# Shaping a nanobody interface against a bacterial DUF4242 protein

The starting design was a 115-residue nanobody that sat across loops, strands and a helix of its target, a bacterial DUF4242 domain-containing protein.

Target sequence: MQKYMVSHQLPSGLTREQICQVAEASQQGPEVLGYRSFINLSEGKAFCVLEADSREALAAWFDKLELPYDDIIPVEFEGERGVIEEVMALSTT

Starting nanobody: QLQLVESGGGLVQAGGSMRLSCAASRNVVIHEMGWHRQAPGKQRELVAKIYGNFEFYADSVKGRFTISRDNTKNTVYLQMNSLKVEDTAVYYCAAEVQGMKDAYWGQGTQVTVSS

A model of the two together, with the target as the first chain:
């Protein structure tokens, strides 16, 4: 599976409980697995990293759950504390 | 260009009901649709909106108004029950489209609640 970064413009009034329900859905697999999310409810922004076999598979998963999104971008490199690493596929065999 | 076509509105007695509809033009993905209102001399305020399967209401209308969306996601409805004189305003449909930062607005429809 490949990592994708997904951007969301969130509605005002979205609650922690509601985002937790969505996060739990991302762990049920097997087509899509949520990896990490960065969320600011007051500014209405979220950036989520999810794993899927393709951009189209991830988009279909969002459509099925009726979860709006703006962009889906494949992740080529990850940086942590100033160190940049190339992203490797989780299962290449 | 996206256009929002509003229908409904008019005069109703306090305690009465009214239903507003708003249809978007086709072929866009709409993240959020909803209703705002503006009374004379006041700022435009959110009334209700729907984002995916989540519904949001202003405190002043909770329990009295219900927002819904059709299966195509292109039409939104506002069922207004137990209307009060303070609900008198111009009601505007709004839509937020995928990839666009600015909302699209309808031209507004007058709702007048008489005592």
């Amino acid at each position: 599976m490949q990592k994708y970064m997904v951007s969301h413009q969130l509605p005002s009034g979205l609650t922690r409980e509601q985002i937790c329900q969505v996060a739990e859905a991302s762990q049920q697999g097997p087509e899509v697995l949520g990896y990490r999310s960065f969320i600011n409810l007051s500014e209405g922004k979220a950036f989520c990293v999810l794993e899927a076999d393709s951009r189209e598979a991830l988009a279909a998963w969002f459509d099925k759950l009726e979860l709006p999104y703006d962009d889906i971008i494949p992740v080529e490199f990850e940086g942590e504390r100033g160190v940049i690493e190339e992203v490797m596929a989780l299962s290449t065999t | 260009q996206l256009q929002l076509v509003e229908s409904g509105g008019g005069l109703v007695q306090a305690g009465g009901s009214m239903r507003l509809s708003c249809a978007a033009s086709r072929n866009v993905v709409i993240h959020e649709m909803g209703w705002h209102r503006q009374a004379p001399g006041k700022q435009r305020e959110l009334v209700a909106k729907i984002y995916g399967n989540f519904e949001f209401y202003a405190d002043s209308v909770k329990g009295r108004f219900t927002i819904s969306r059709d299966n195509t996601k292109n039409t939104v409805y506002l069922q207004m029950n137990s209307l009060k004189v303070e609900d008198t305003a111009v009601y505007y449909c709004a839509a937020e489209v995928q990839g666009m930062k600015d909302a699209y607005w309808g031209q507004g429809t007058q709702v007048t609640v008489s005592s």

Every structure and verdict on binding here came from computation, not experiment. Residues are numbered sequentially along each chain, not by an antibody scheme.

CDR2 supplied much of the initial interface. Its Y51, F54 and F56 covered target P11, G13, L14, Q18, V22 and P68, while its K49 hydrogen-bonded to target S12. H31 in CDR1 and Q98 in CDR3 bonded to the backbone of target Y69, and framework K73 formed a salt bridge with target E66.

## 1. N53K

N53K in CDR2 outperformed the start in silico and became the running best. The asparagine had simply rested against target E66; the lysine kept that contact and added a hydrogen bond between their backbones. A positive side chain probably also suited this acidic neighbour, although no salt bridge appeared between them in this model.

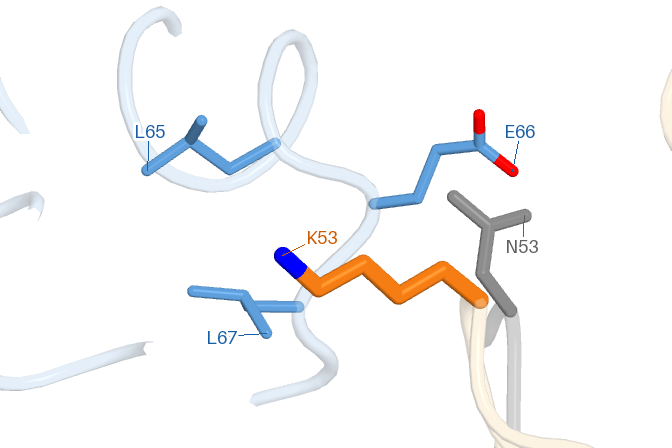
N53K beside target L65, E66 and L67, with the old side chain gray, the new one orange and target residues blue. Each close-up shows one of several predicted models, with close polar atoms joined by dashes; some don't hold up in repeat predictions, and the text doesn't count them.

## 2. H31V and M100E

Together, H31V in CDR1 and M100E in CDR3 were predicted to be helpful, and both were kept. The pose shifted: H31 had contacted target P68 and Y69, whereas V31 lay against target Q9 and P11. E100 made a backbone hydrogen bond to target Q9, where methionine had lacked a stable partner, and binder K49 traded target S12 for G13 and Q18. Neither mutation could be credited alone.

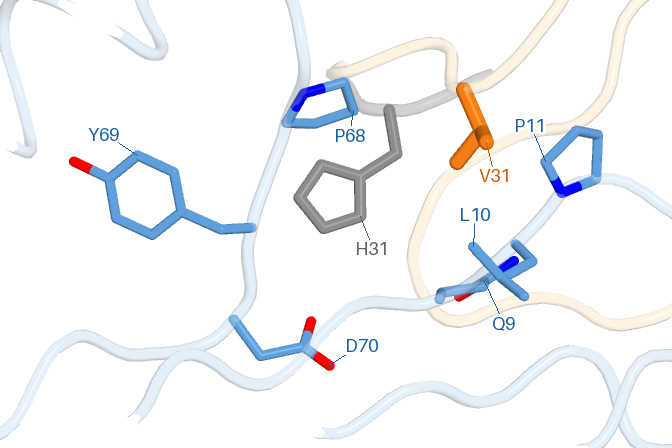
H31V among target Q9, L10, P11, P68, Y69 and D70.

## 3. G52E, Q98R and G99A

The mutant combining G52E in CDR2 with Q98R and G99A in CDR3 was far inferior by the score and could not be placed reliably. Previously, G52 had grazed target L65 through L67, Q98 had hydrogen-bonded to target Y69 and D70, and the G99 backbone had bonded to target Q9. Crowding at either glycine, or losing the glutamine's bonds, might have been responsible.

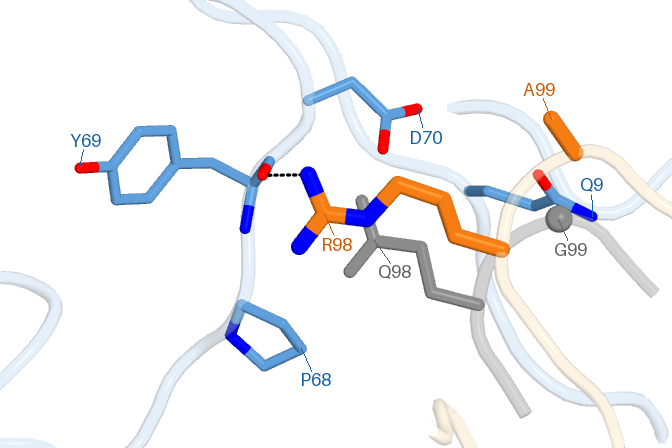
Q98R and G99A near target Q9, P68, Y69 and D70.

## 4. K53Y, F54Y and F56Y

Introducing K53Y, F54Y and F56Y into CDR2 had a strongly negative predicted effect, leaving no trustworthy pose. In the running best, K53 now formed a salt bridge with target E66, F56 touched target Q18, and F54 nestled against a patch including target V22, A25, L65 and L67. A hydroxyl could have been costly to bury in that greasy patch, though the mutations were not separated.

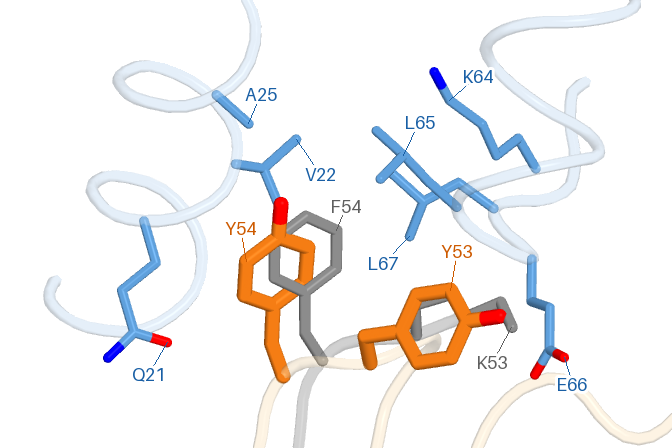
F54Y and K53Y with target V22, A25, L65, E66 and L67.

## 5. V31F

V31F alone underperformed in silico by a wide margin. Valine had touched target Q9 and P11, but phenylalanine retained only Q9. Binder Y51 exchanged target V22 for P68, and binder K49 lost its bond to target Q18. The ring was probably too bulky for this CDR1 site, disturbing the neighbouring loop as well.

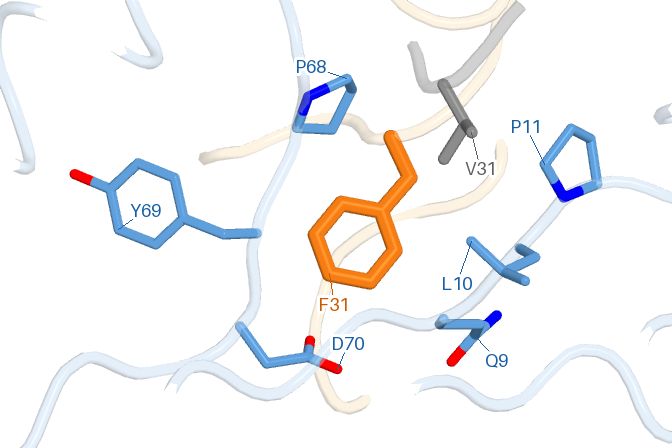
V31F beside target Q9, P11, P68 and their neighbours.

## 6. E32M and E55P

The pair E32M in CDR1 and E55P in CDR2 was superior by the score and was carried forward. Methionine lay on target P11 as glutamate had, plausibly a better match for the nonpolar ring. Position 55 had no lasting target contact either way, so any contribution from proline presumably came through loop shape. Binder Y51 picked up target L10, while K53 gave up its salt bridge to target E66.

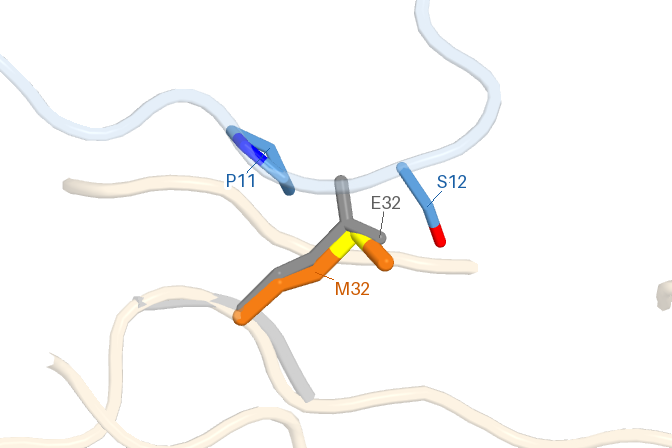
E32M next to target P11 and S12.

## 7. V29A and G99T

V29A in CDR1 with G99T in CDR3 was predicted to be very harmful. Shortening the valine removed its packing against target P68, and threonine only brushed target Q9, where the glycine backbone had made a hydrogen bond. Each loop thus lost a foothold, and either loss could have mattered.

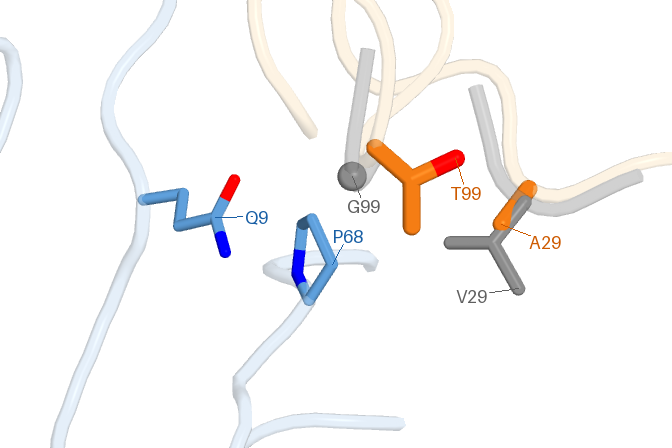
G99T and V29A with target Q9 and P68.

## 8. G52K and K53L

With G52K and K53L, the nanobody underperformed severely in silico, and no dependable pose emerged. K53 had packed against target L65 and E66 and hydrogen-bonded to the backbones of target K64 and L65. Leucine offered no polar tip, and a lysine at 52 may not have fitted where glycine already skimmed the target.

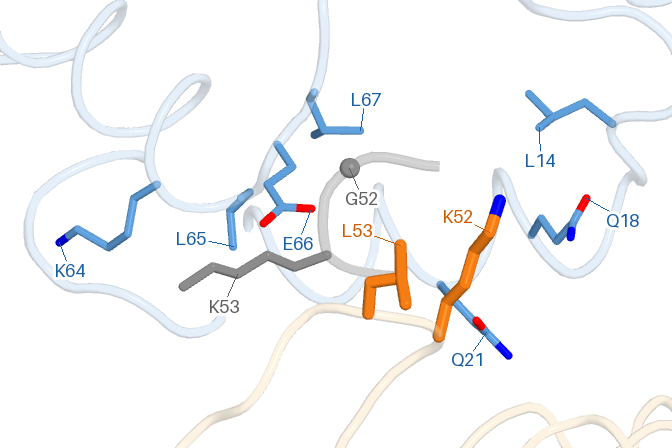
K53L and G52K near target Q18, Q21 and K64 through L67.

## 9. F56L and G99A

The predicted effect of F56L with G99A was negative. The CDR2 phenylalanine had covered target Q18 and V22, whereas leucine sat toward T15, E17 and Q18. In CDR3, alanine lost the backbone bond to target Q9, as threonine had, suggesting that even a methyl group was unwelcome. New contacts from binder M32 to target G13 and L14 did not compensate.

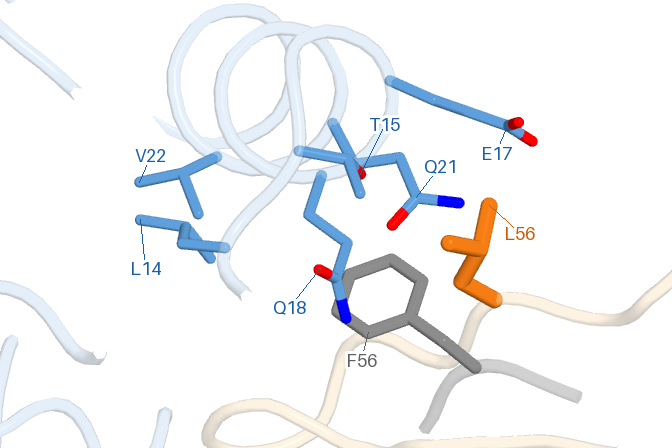
F56L among target T15, E17, Q18 and V22.

## 10. V97S and E100S

The CDR3 mutant carrying V97S and E100S was inferior by the score. Both original residues were only lightly in contact with target Q9 at this stage, and neither serine held a stable contact. Such small differences did not really explain the result.

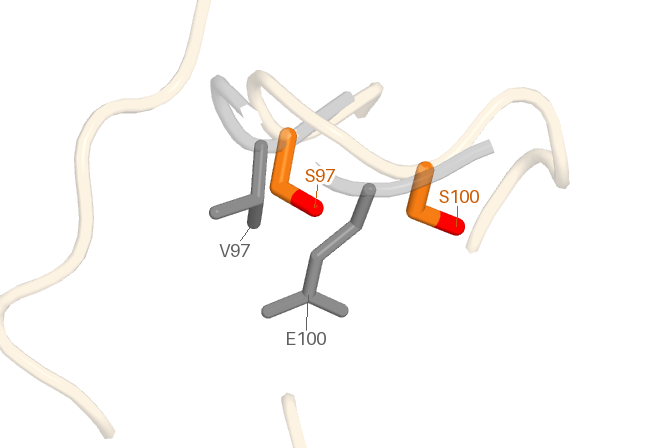
V97S and E100S, with no target residue near enough to be drawn.

## 11. K53F

On its own, K53F was predicted to be harmful. Phenylalanine preserved the packing against target L65 and E66 and the main-chain bond to L65, but lost the hydrogen bond to the target K64 backbone. This comparison suggested that lysine's charged amino group contributed something packing could not replace.

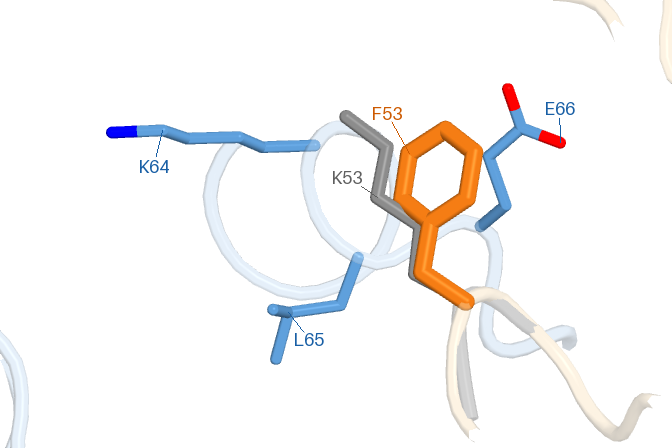
K53F against target K64, L65 and E66.

## 12. G52S, F54Y and F56Y

Combining G52S, F54Y and F56Y in CDR2 had a large negative predicted effect. Serine gained a hydrogen bond to the target L65 backbone. However, residue 54 left target A25 and L67 for Q18 and Q21, keeping V22, and residue 56 left target V22 for T15 and E17. The added polar bonds apparently could not repay the loss of hydrophobic packing.

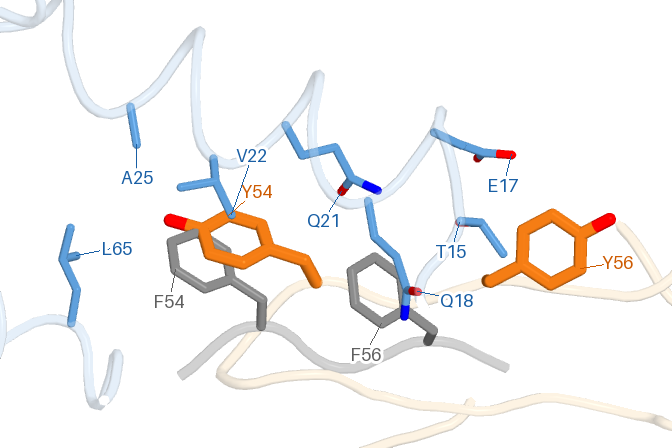
F54Y and F56Y alongside target T15, E17, Q18, Q21, V22 and A25.

## 13. I30T, V31I and K49Y

I30T and V31I in CDR1, together with K49Y in CDR2, outperformed the running best in silico, and all were retained. I31 kept target Q9 and P11 and also reached L10 and P68. Y49 preserved lysine's hydrogen bond to target Q18, dropped the one to G13, and packed against target P11 and L14. Residue 30 remained marginal to the interface, so fuller packing at 31 and 49 was the likelier, though untested, explanation.

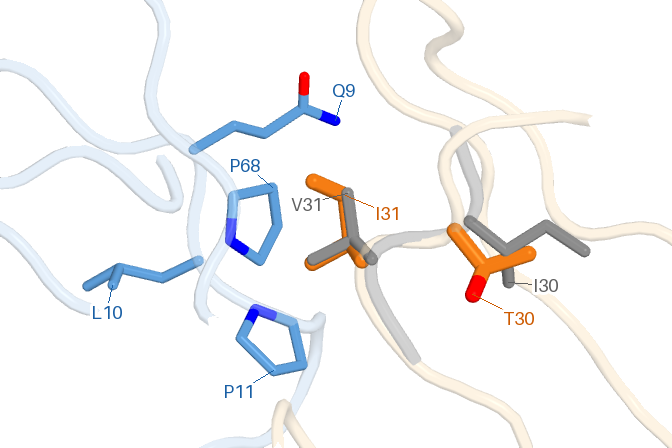
V31I and I30T with target Q9, L10, P11 and P68.

## 14. F56I and E96Q

F56I in CDR2 plus E96Q in CDR3 proved markedly inferior by the score. Isoleucine touched target L14 and Q18 but no longer V22. E96 had hydrogen-bonded to both the backbone and side chain of target S12, a good job for a carboxylate, while glutamine kept only the backbone bond. Binder Y49 and Q98 also lost their respective bonds to target Q18 and D70.

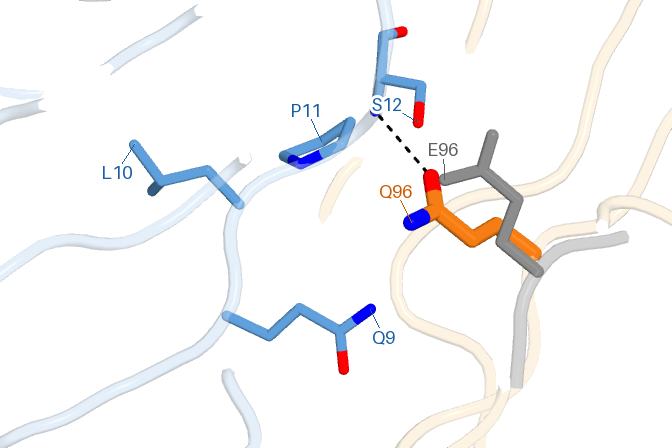
E96Q near target Q9, L10, P11 and S12.

## 15. Y49H and K53Y

The Y49H and K53Y mutant underperformed in silico. Histidine still bonded to target Q18, but the smaller ring lacked tyrosine's packing on target P11, L14 and Q18. Y53 gained a hydrogen bond to target E66 while losing the one to the target K64 backbone. Either CDR2 mutation could have carried the cost.

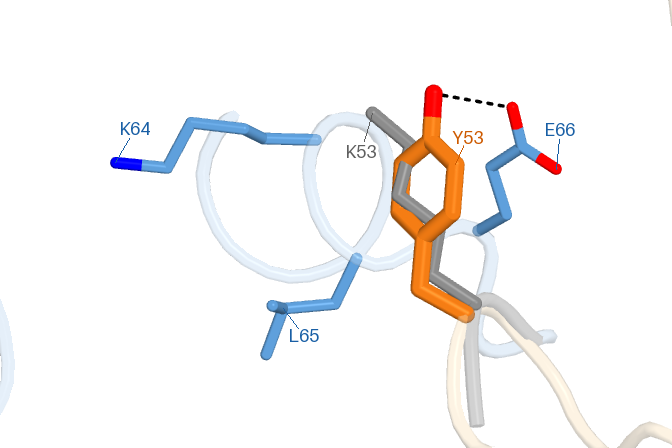
K53Y beside target K64, L65 and E66.

## 16. K53D and F56N

K53D with F56N was predicted to be highly harmful. Aspartate lost the bond to target K64 and put a negative charge close to target E66, where repulsion was likely. Asparagine touched target Q18 but left the nonpolar V22 contact unfilled. Packing also slipped elsewhere, with binder I31, Y49 and Y51 losing target P68, P11 and L10, respectively.

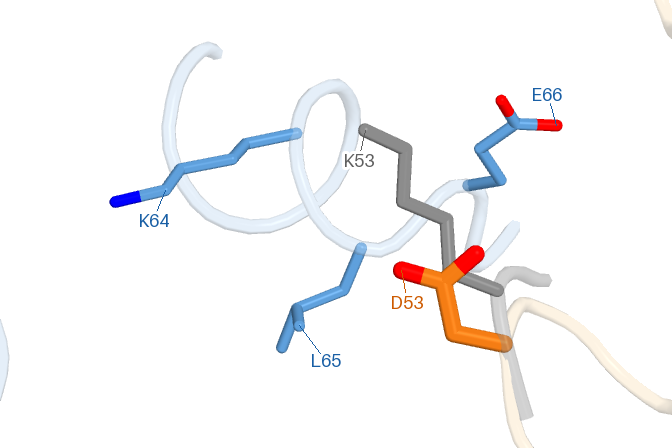
K53D next to target K64, L65 and E66.

## 17. I31Q and G52K

Pairing I31Q with G52K gave a sharply negative predicted effect and no credible pose. Glutamine brought a polar amide to the CDR1 site where isoleucine had fitted against target Q9, L10, P11 and P68. Lysine again replaced the CDR2 glycine beside target L65 through L67. Polarity and crowding were both plausible causes.

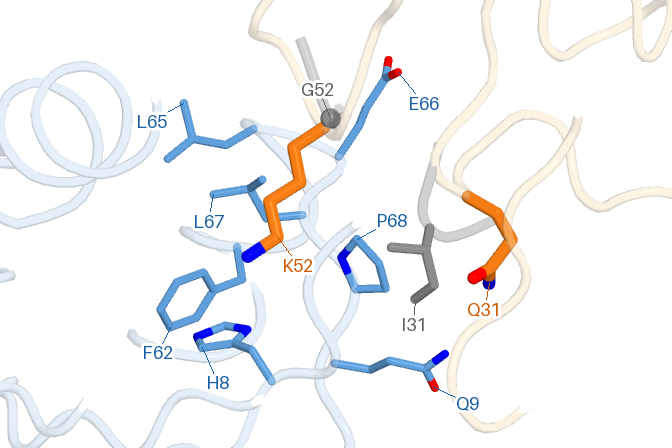
I31Q and G52K, laid onto the earlier design's pose, near target H8, Q9, F62 and L65 through P68.

## 18. Y49H and K53E

By the score, Y49H with K53E was inferior to the running best. Histidine kept the bond to target Q18 and touched G13, but surrendered tyrosine's broader packing. Glutamate, like aspartate, lost the target K64 bond and sat near the like charge of target E66. Binder I31 and Y51 both let go of target L10, so the penalty may have been spread across the interface.

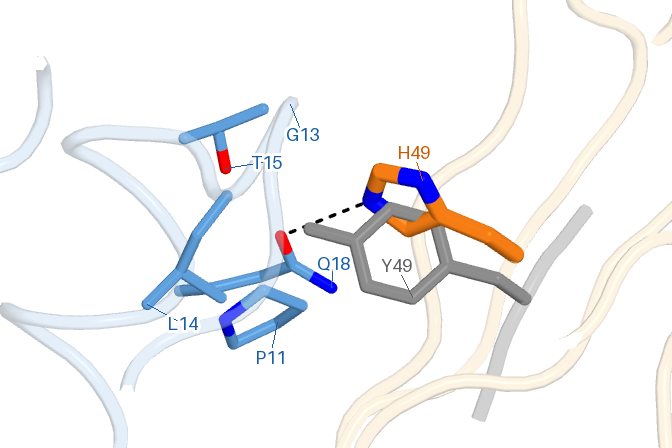
Y49H among target P11, G13, L14, T15 and Q18.

## The best design and what the target wants

Mutant 13 was the overall best, far superior to the start by the score and with a confidently predicted interface. It carried I30T, H31I, E32M, K49Y, N53K, E55P and M100E.

Final nanobody: QLQLVESGGGLVQAGGSMRLSCAASRNVVTIMMGWHRQAPGKQRELVAYIYGKFPFYADSVKGRFTISRDNTKNTVYLQMNSLKVEDTAVYYCAAEVQGEKDAYWGQGTQVTVSS

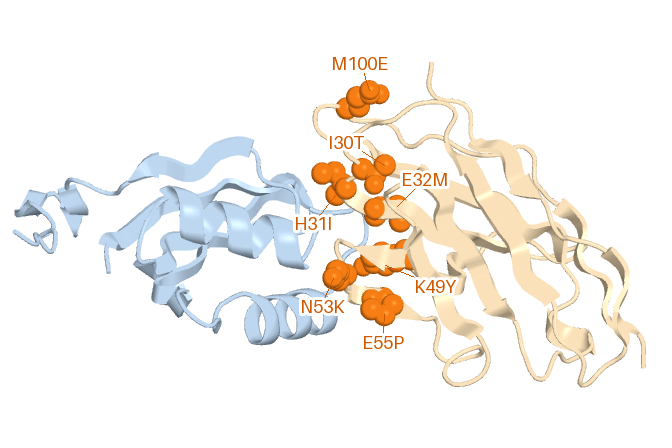
The whole final complex, with the target pale blue, the binder pale orange and side chains that differ from the start as orange spheres.

The predictions favored a closely fitted hydrophobic centre. At binder position 31, that meant a branched aliphatic side chain against target Q9, L10, P11 and P68, flanked by nonpolar binder V29 and M32. In CDR2 it meant aromatics: Y49 over target P11 and L14 with a bond to Q18, Y51 spanning target L10, P11, V22 and L67, and F54 and F56 meeting around target V22.

Around that centre, they favored specific polar partners. Lysine was preferred at binder 53, beside target K64 through E66, with framework R69 and N71 also engaging target E66. In CDR3, E96 held target S12, Q98 held target Y69 and D70, and the backbones of G99 and E100 bonded to target Q9.

Single mutations argued against phenylalanine at binder 31 or 53. The other warnings came from combined mutations and were less certain individually: the predictions favored keeping glycine at 52 and 99, avoiding acids at 53, retaining tyrosine over histidine at 49, and leaving the phenylalanines at 54 and 56 in place.